# Editing a minibinder against an SMI1/KNR4 family protein

Our target is an SMI1/KNR4 family protein from Bacillaceae: MNNYNFLLKYIVNEDNTQNMKHEFYPLKKDEIKSAEERMGLSFPKELRNFYMTIGYGFMHRDLENQFNRLIDPHSVVDIRLREDFYEFDPDLELYEDDTKLVFFEIVEGFYLSIDFKEQSGKNAVYFVDTLICDSFGEFLMRYDQNSKFYYDLLES

We start from this 94-residue minibinder: MSANKIIRRIIRILLKRVNGDDDDDDDDDDDDDDDDYYYYRTKSPFRLVRIILIYLGPRISREEKKGILKIIKESGGDLAVVLKIVLSIVKKVQ

Here is the predicted structure of the unmutated complex.
């Protein structure tokens, strides 16, 4: 059961004058739906719920030279469709498995993907073909606590 | 903070390229780790703009980003055009 309440404090607003560990930007429902219309698919359930309740943005903002970017809905679709800024991107050759959706950018051109297929209400997170977490929700909880928890898995 | 450092680094790279400066000896007082400088230094002007628009993206509408892309494509990625666009973007969001 996905509860993203532990991330609510990182949503940026007019009164937030200090940079937090993470920075999230709210999304309007129509922005999510229009991205799904472009893609011809609904976002994986756990990701869609994150967009609806938290938004998109950046995690571990104190880590230099890393995005750690939870990608906004329309940019996720640009990447999947190879459109706009992603039209001729050789890095995306590793991410052609259409059963998964690129949703997270560690550094420029290196991504994590979320599985469209659910297992017990959970969408797994992958680096290419390597399983990172059984659940997007679990990924966020572990990643919030430890910015490097999956690094050893990237080397396999 | 980190985003501002990266954006300034990208501007510096574009300035060096526009001026034809290819000095790879760095004897400055700069004690910073240069791994990120070399990483960004290998990227095309198009990729550098994309990185900047990712960091500044919440402040720039999707329509504005598409307009920027169109200008860069029409110029064929001309360095002076790219640098002018980058400086304009940074000035607008400050």
């Amino acid at each position: 059961m996905n509860n993203y309440n532990f991330l609510l404090k990182y949503i940026v607003n007019e009164d937030n004058t200090q940079n937090m560990k993470h920075e999230f930007y709210p999304l309007k429902k129509d922005e999510i739906k229009s991205a799904e219309e472009r893609m011809g698919l609904s976002f994986p359930k756990e990701l869609r719920n994150f967009y609806m309740t938290i938004g998109y943005g950046f995690m571990h903002r104190d880590l230099e030279n890393q995005f750690n970017r939870l990608i906004d809905p329309h940019s996720v679709v640009d990447i999947r469709l190879r459109e706009d800024f992603y039209e001729f991107d050789p890095d995306l050759e590793l991410y052609e498995d259409d059963t998964k959706l690129v949703f997270f950018e560690i550094v420029e051109g290196f991504y994590l993907s979320i599985d469209f297929k659910e297992q017990s209400g959970k969408n797994a997170v992958y680096f290419v073909d390597t399983l990172i977490c059984d659940s997007f929700g679990e990924f966020l909880m572990r990643y919030d606590q430890n910015s490097k928890f999956y690094y050893d898995l990237l080397e396999s | 903070m980190s985003a501002n450092k990266i954006i300034r680094r990208i501007i510096r790279i574009l300035l060096k390229r526009v001026n034809g400066d290819d000095d790879d000896d760095d004897d400055d007082d700069d004690d910073d780790d240069d791994d990120d400088y070399y990483y960004y230094r290998t990227k095309s002007p198009f990729r550098l703009v994309r990185i900047i628009l990712i960091y500044l993206g919440p402040r720039i509408s999707r329509e504005e980003k598409k307009g920027i892309l169109k200008i860069i494509k029409e110029s064929g990625g001309d360095l002076a055009v790219v640098l002018k666009i980058v400086l304009s973007i940074v000035k607008k969001v400050q």

The site on the target mixes aromatic side chains, including F58, F67 and F85, with acidic ones, including D78, D84, D89, D91 and E108. The binder faces it mainly with helices 3 and 4. Every structure and outcome here is a model prediction, so experiments might tell a different story.

## K43Y and P58G

Let's begin in the binder's loops, where K43 forms a salt bridge with target E108 and P58 rests against target Y25. This mutant scores far below the start and has no reliable placement. Losing a charge pair, loosening a loop, or both could be responsible.

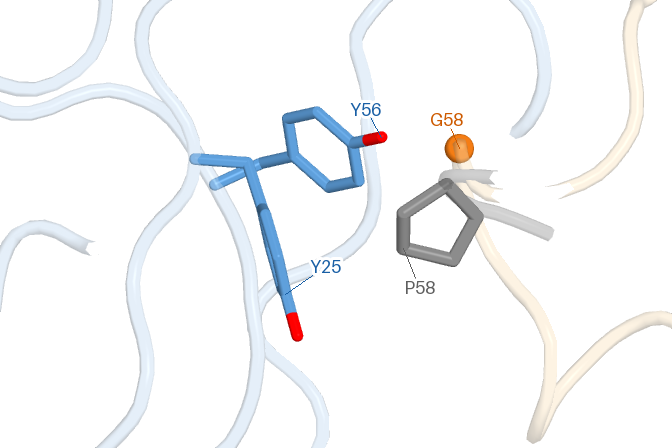
P58G near target Y25 and Y56, overlaid on the earlier pose, with the old side chain gray, the new orange and target residues blue. The close-ups each come from a single predicted structure, whose polar contacts are dashed; some don't hold up in repeat predictions, and the text doesn't count them.

## Y55S, K65Q and Q94N

Binder Y55, in helix 3, lies against target F67. Binder K65 grazes target F85, and the terminal Q94 has no lasting contact. Predicted binding is essentially unchanged, so we keep the start. Serine only brushes target R61 and F67, suggesting that the tyrosine ring is dispensable.

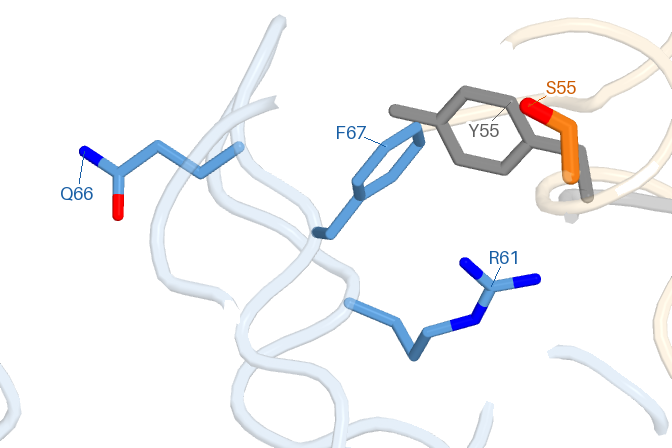
Y55S beside target R61, Q66 and F67.

## I54V, Y55A and L69V

Now three side chains shrink. Binder I54 touches target F58, F67 and R69, binder Y55 shares F67, and L69 in helix 4 meets target D84 and F85. The mutant scores about level and is set aside. Alanine loses its contact, but both valines keep their partners, which may be enough.

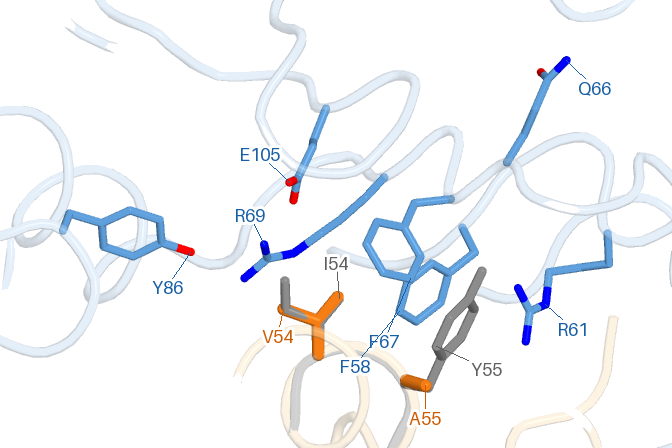
I54V and Y55A among target residues including F58, F67 and R69.

## R47A and Y55W

In helix 3, R47 pairs with target D89, D91 and E108, while Y55 leans on target F67. The modelled interaction gets much weaker. Tryptophan reaches target F58, R61, Q66 and F67, but alanine scarcely meets E108. The lost salt bridges plausibly outweigh the added packing, though neither edit is tested alone.

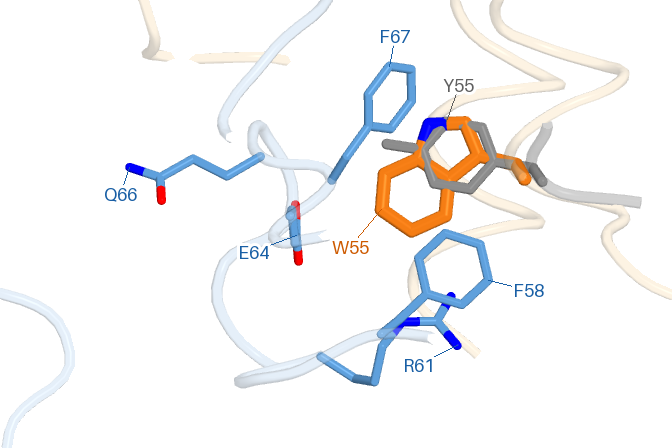
Y55W with target F58, R61, Q66 and F67.

## Y39A, I51N and K73L

Binder Y39 skims target V107 and E108, binder I51 sits against target F67 and E108, and binder K73 pairs with target E87. Predicted binding is sharply reduced, with no dependable pose. Polar asparagine may suit the aromatic surface poorly, although a salt-bridging lysine also disappears.

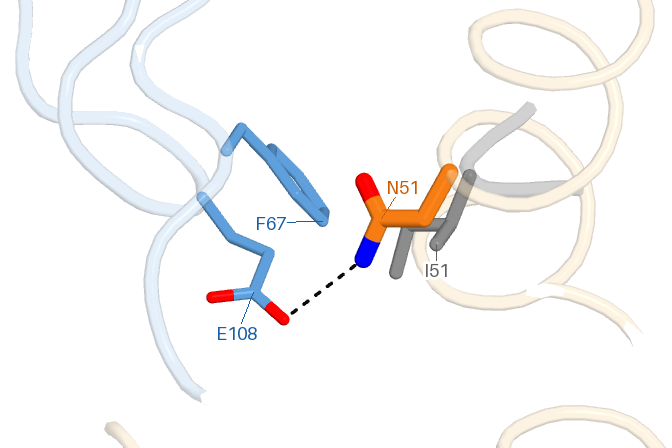
I51N beside target F67 and E108.

## I54L, R62H and K65L

Binder I54 occupies the target's F58, F67 and R69 patch. In helix 4, R62 touches target H74 and bridges to D78 and D84, while binder K65 brushes target F85. The modelled interface deteriorates badly, leaving the pose uncertain. Histidine, shorter and mostly neutral, probably cannot replace those bridges, and leucine's different branching may also matter.

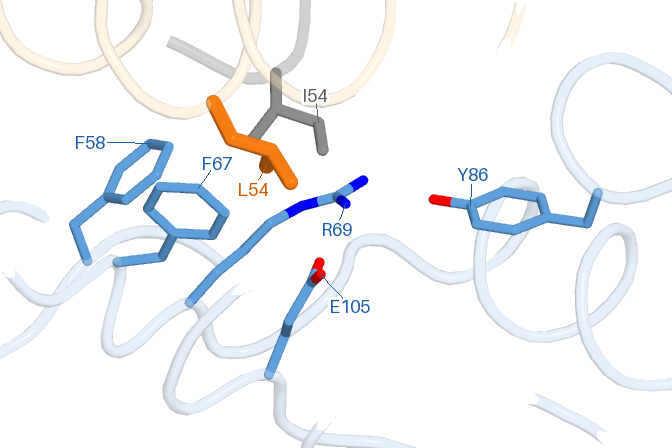
I54L facing target F58, F67 and R69.

## D36S, K43R and Y55A

D36, in helix 2, rests on target N65. Binder K43 pairs with target E108, and binder Y55 contacts target F67. This mutant is predicted to bind more tightly and becomes the best design so far, with all three edits carried forward.

Serine now hydrogen-bonds to target N65. Arginine keeps the salt bridge and adds a hydrogen bond to E108's backbone, as its broad guanidinium group allows. Alanine hardly reaches F67, while binder M1 gains contacts with target R61 and E64. The added hydrogen bonds may explain the gain, but we cannot credit any single edit.

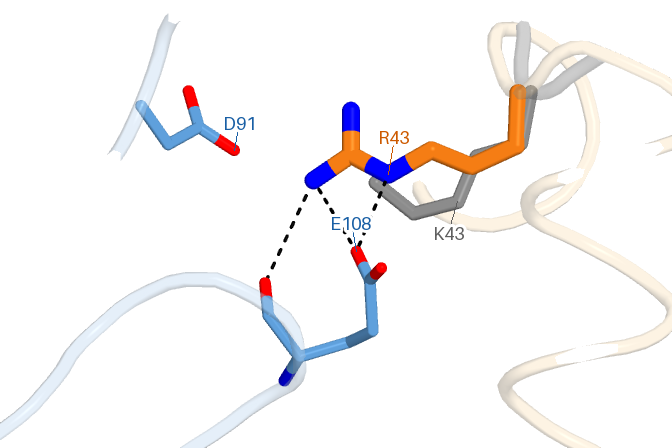
K43R with target D91 and E108.

## D35N and F46P

Binder D35 lightly touches target N65, and F46, in helix 3, lies against target F85. The result scores far below the best design so far. Asparagine holds no steady contact, and proline only grazes F85. Lacking a backbone amide hydrogen, proline may also disturb the helix.

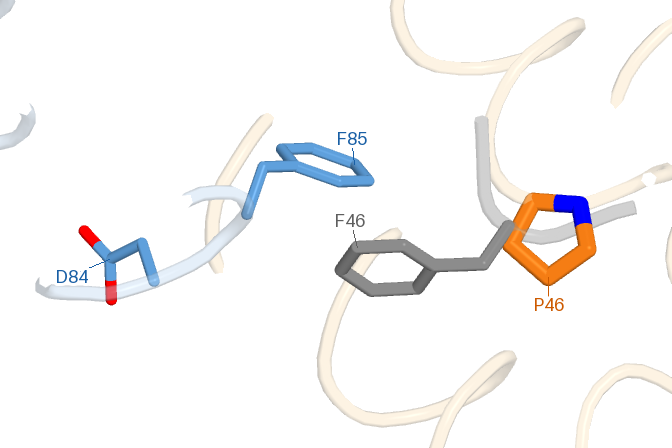
F46P near target D84 and F85.

## M1S and I54V

Binder M1 makes backbone hydrogen bonds with target R61 and touches E64, while binder I54 meets target F58, F67 and R69. Predicted binding holds steady, and neither edit is kept. Serine loses methionine's contacts and valine loses F58, while binder S2 picks up target E64. The lost contacts therefore seem inessential.

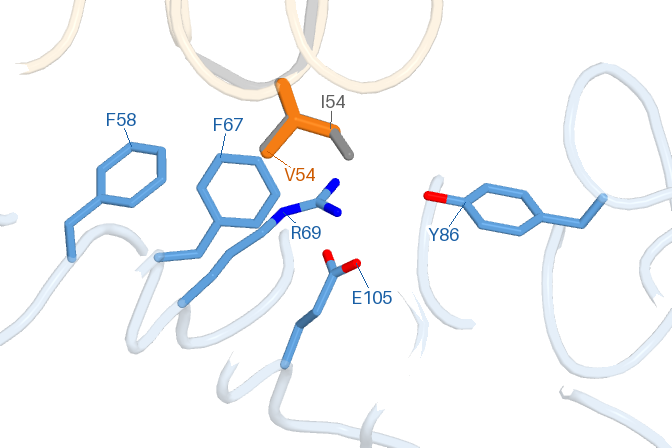
I54V beside target F58, F67 and R69.

## Y39K, R43N and I51R

These three binder positions converge on target E108. In the current design, Y39 and R43 hydrogen-bond to it, R43 adds a salt bridge, and I51 touches both it and target F67. The mutant is predicted to bind much more weakly. The pose shifts, and positions 39 and 43 disengage. Binder R51 keeps its packing and bridges to E108, apparently too little compensation.

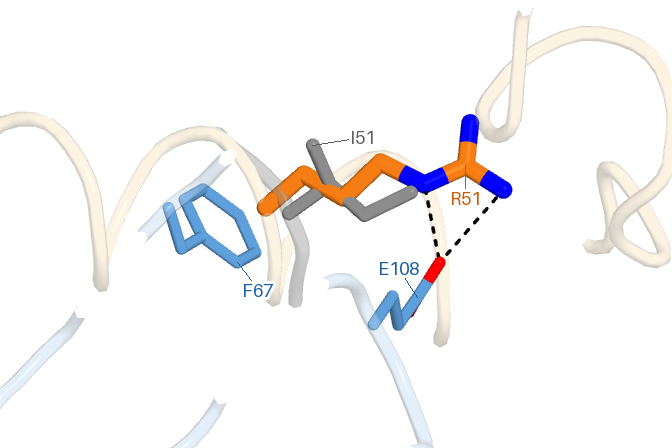
I51R with target F67 and E108.

## M1D, I51E and A55F

Binder M1 contacts target R61 and E64. Binder I51 lies on target F67 and E108, and binder A55 just reaches F67. Predicted binding falls steeply, and no trustworthy pose emerges. Repulsion is a reasonable guess, since the new acids would sit near target E64 and E108.

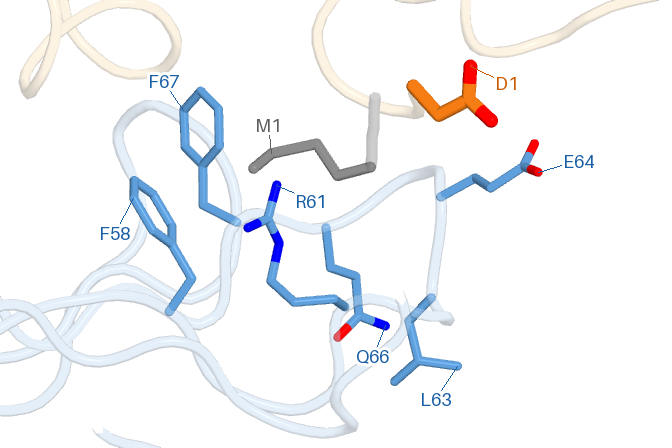
M1D overlaid on the earlier pose, near target R61 and E64.

## F46V, K65Y and L69V

Binder F46 and L69 both press against target F85, which binder K65 only skims. The modelled interaction is about as strong as before, so the edits are dropped. Both valines retain their contacts, tyrosine meets target D84 and F85, and binder I72 joins in at F85. Added packing may offset the smaller side chains.

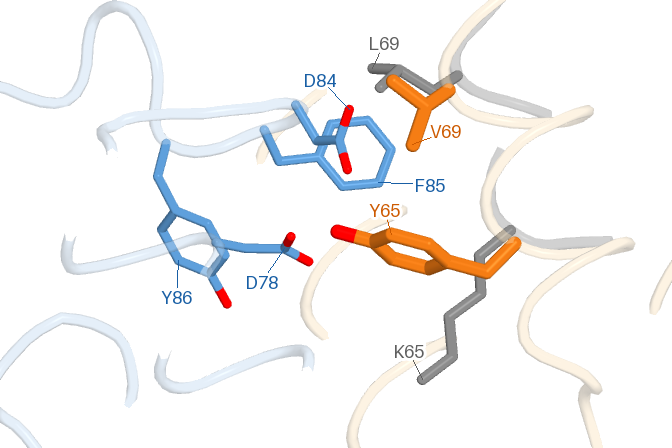
L69V and K65Y around target D84 and F85.

## F46L, I54V and L69V

Again binder F46 and L69 start against target F85, and binder I54 against the target's F67 patch. This mutant scores below the best design so far. All three replacements keep their partners, so the contacts do not explain the decline.

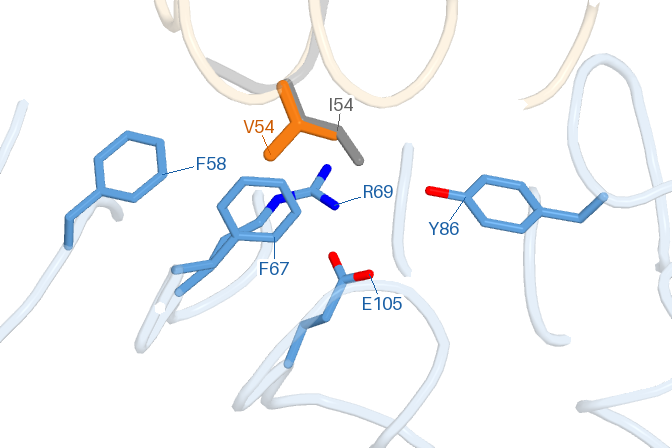
I54V among target F58, F67, R69, Y86 and E105.

## Y39L and V90A

Y39, in helix 2, touches and hydrogen-bonds to target E108, whereas V90, in helix 5, has no stable target contact. The modelled interface improves, and we carry both edits forward.

Leucine now lies against target V107, a natural hydrophobic partner. Binder R43 also gains a salt bridge to target D91 and packing against E108. Perhaps removing the tyrosine lets arginine settle among those acids, although a contribution from V90A cannot be excluded.

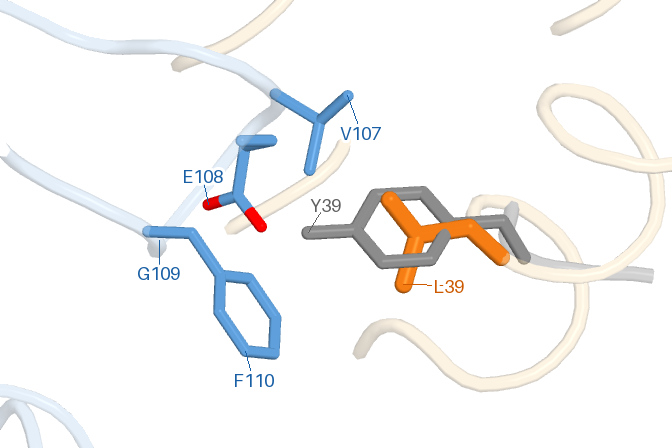
Y39L beside target V107, E108, G109 and F110.

## I54V and K65Q

Binder I54 still contacts target F58, F67 and R69, and binder K65 grazes target F85. Predicted binding is about the same, and the best design so far stays. Both replacements preserve those contacts, and binder V49 gains one with F85, suggesting that this pair of edits is tolerated.

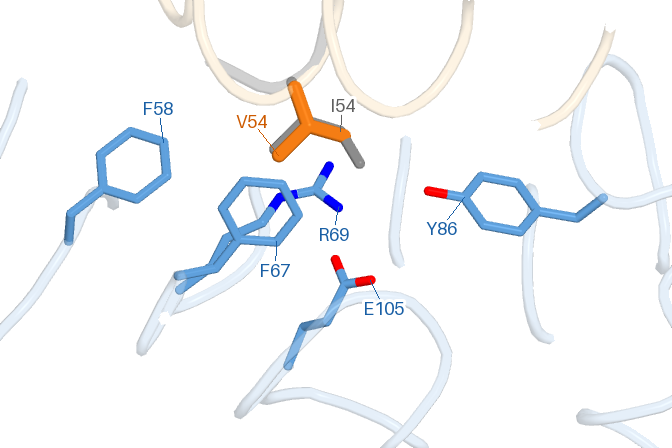
I54V with target F58, F67 and R69.

## R50L and R62Y

R50, in helix 3, bridges to target D89 and E108, lies against F85 and Y86, and hydrogen-bonds to F85's backbone. Binder R62 pairs with target D78 and D84. The modelled interaction becomes far weaker, with no convincing placement. Removing positive charge opposite both acidic patches is the likely cause.

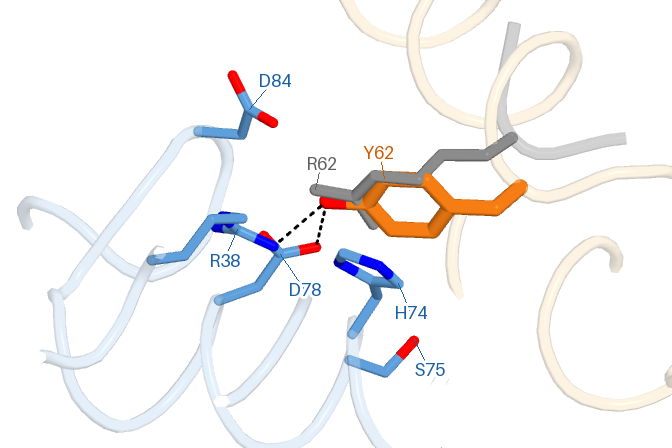
R62Y near target R38, H74, D78 and D84.

## What this target wants

The best design overall carries D36S, Y39L, K43R, Y55A and V90A, and is predicted to bind more tightly than the start: MSANKIIRRIIRILLKRVNGDDDDDDDDDDDDDDDSYYLYRTRSPFRLVRIILIALGPRISREEKKGILKIIKESGGDLAVVLKIVLSIAKKVQ

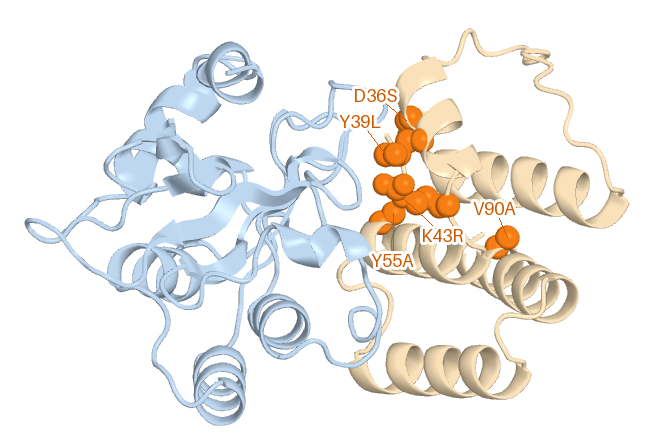
The whole final complex, with the target pale blue, the binder pale orange and side chains that differ from the start as orange spheres.

The predictions favor arginines at binder positions 43, 47 and 50, facing the target's D89, D91 and E108 cluster, and at 62, facing target D78 and D84. They also favor hydrophobic side chains at binder 46 and 69 around target F85, and at binder 51 and 54 against target F67. In helix 2, the preferred combination has serine at 36 for target N65 and leucine at 39 for target V107.

Binder position 55 can be small, 65 accepts glutamine or tyrosine, and 54 usually tolerates valine. Because the edits come in groups, these preferences remain inferences. With that caution, the predictions argue against removing the arginines, placing proline at 46, or putting a polar or charged side chain at 51.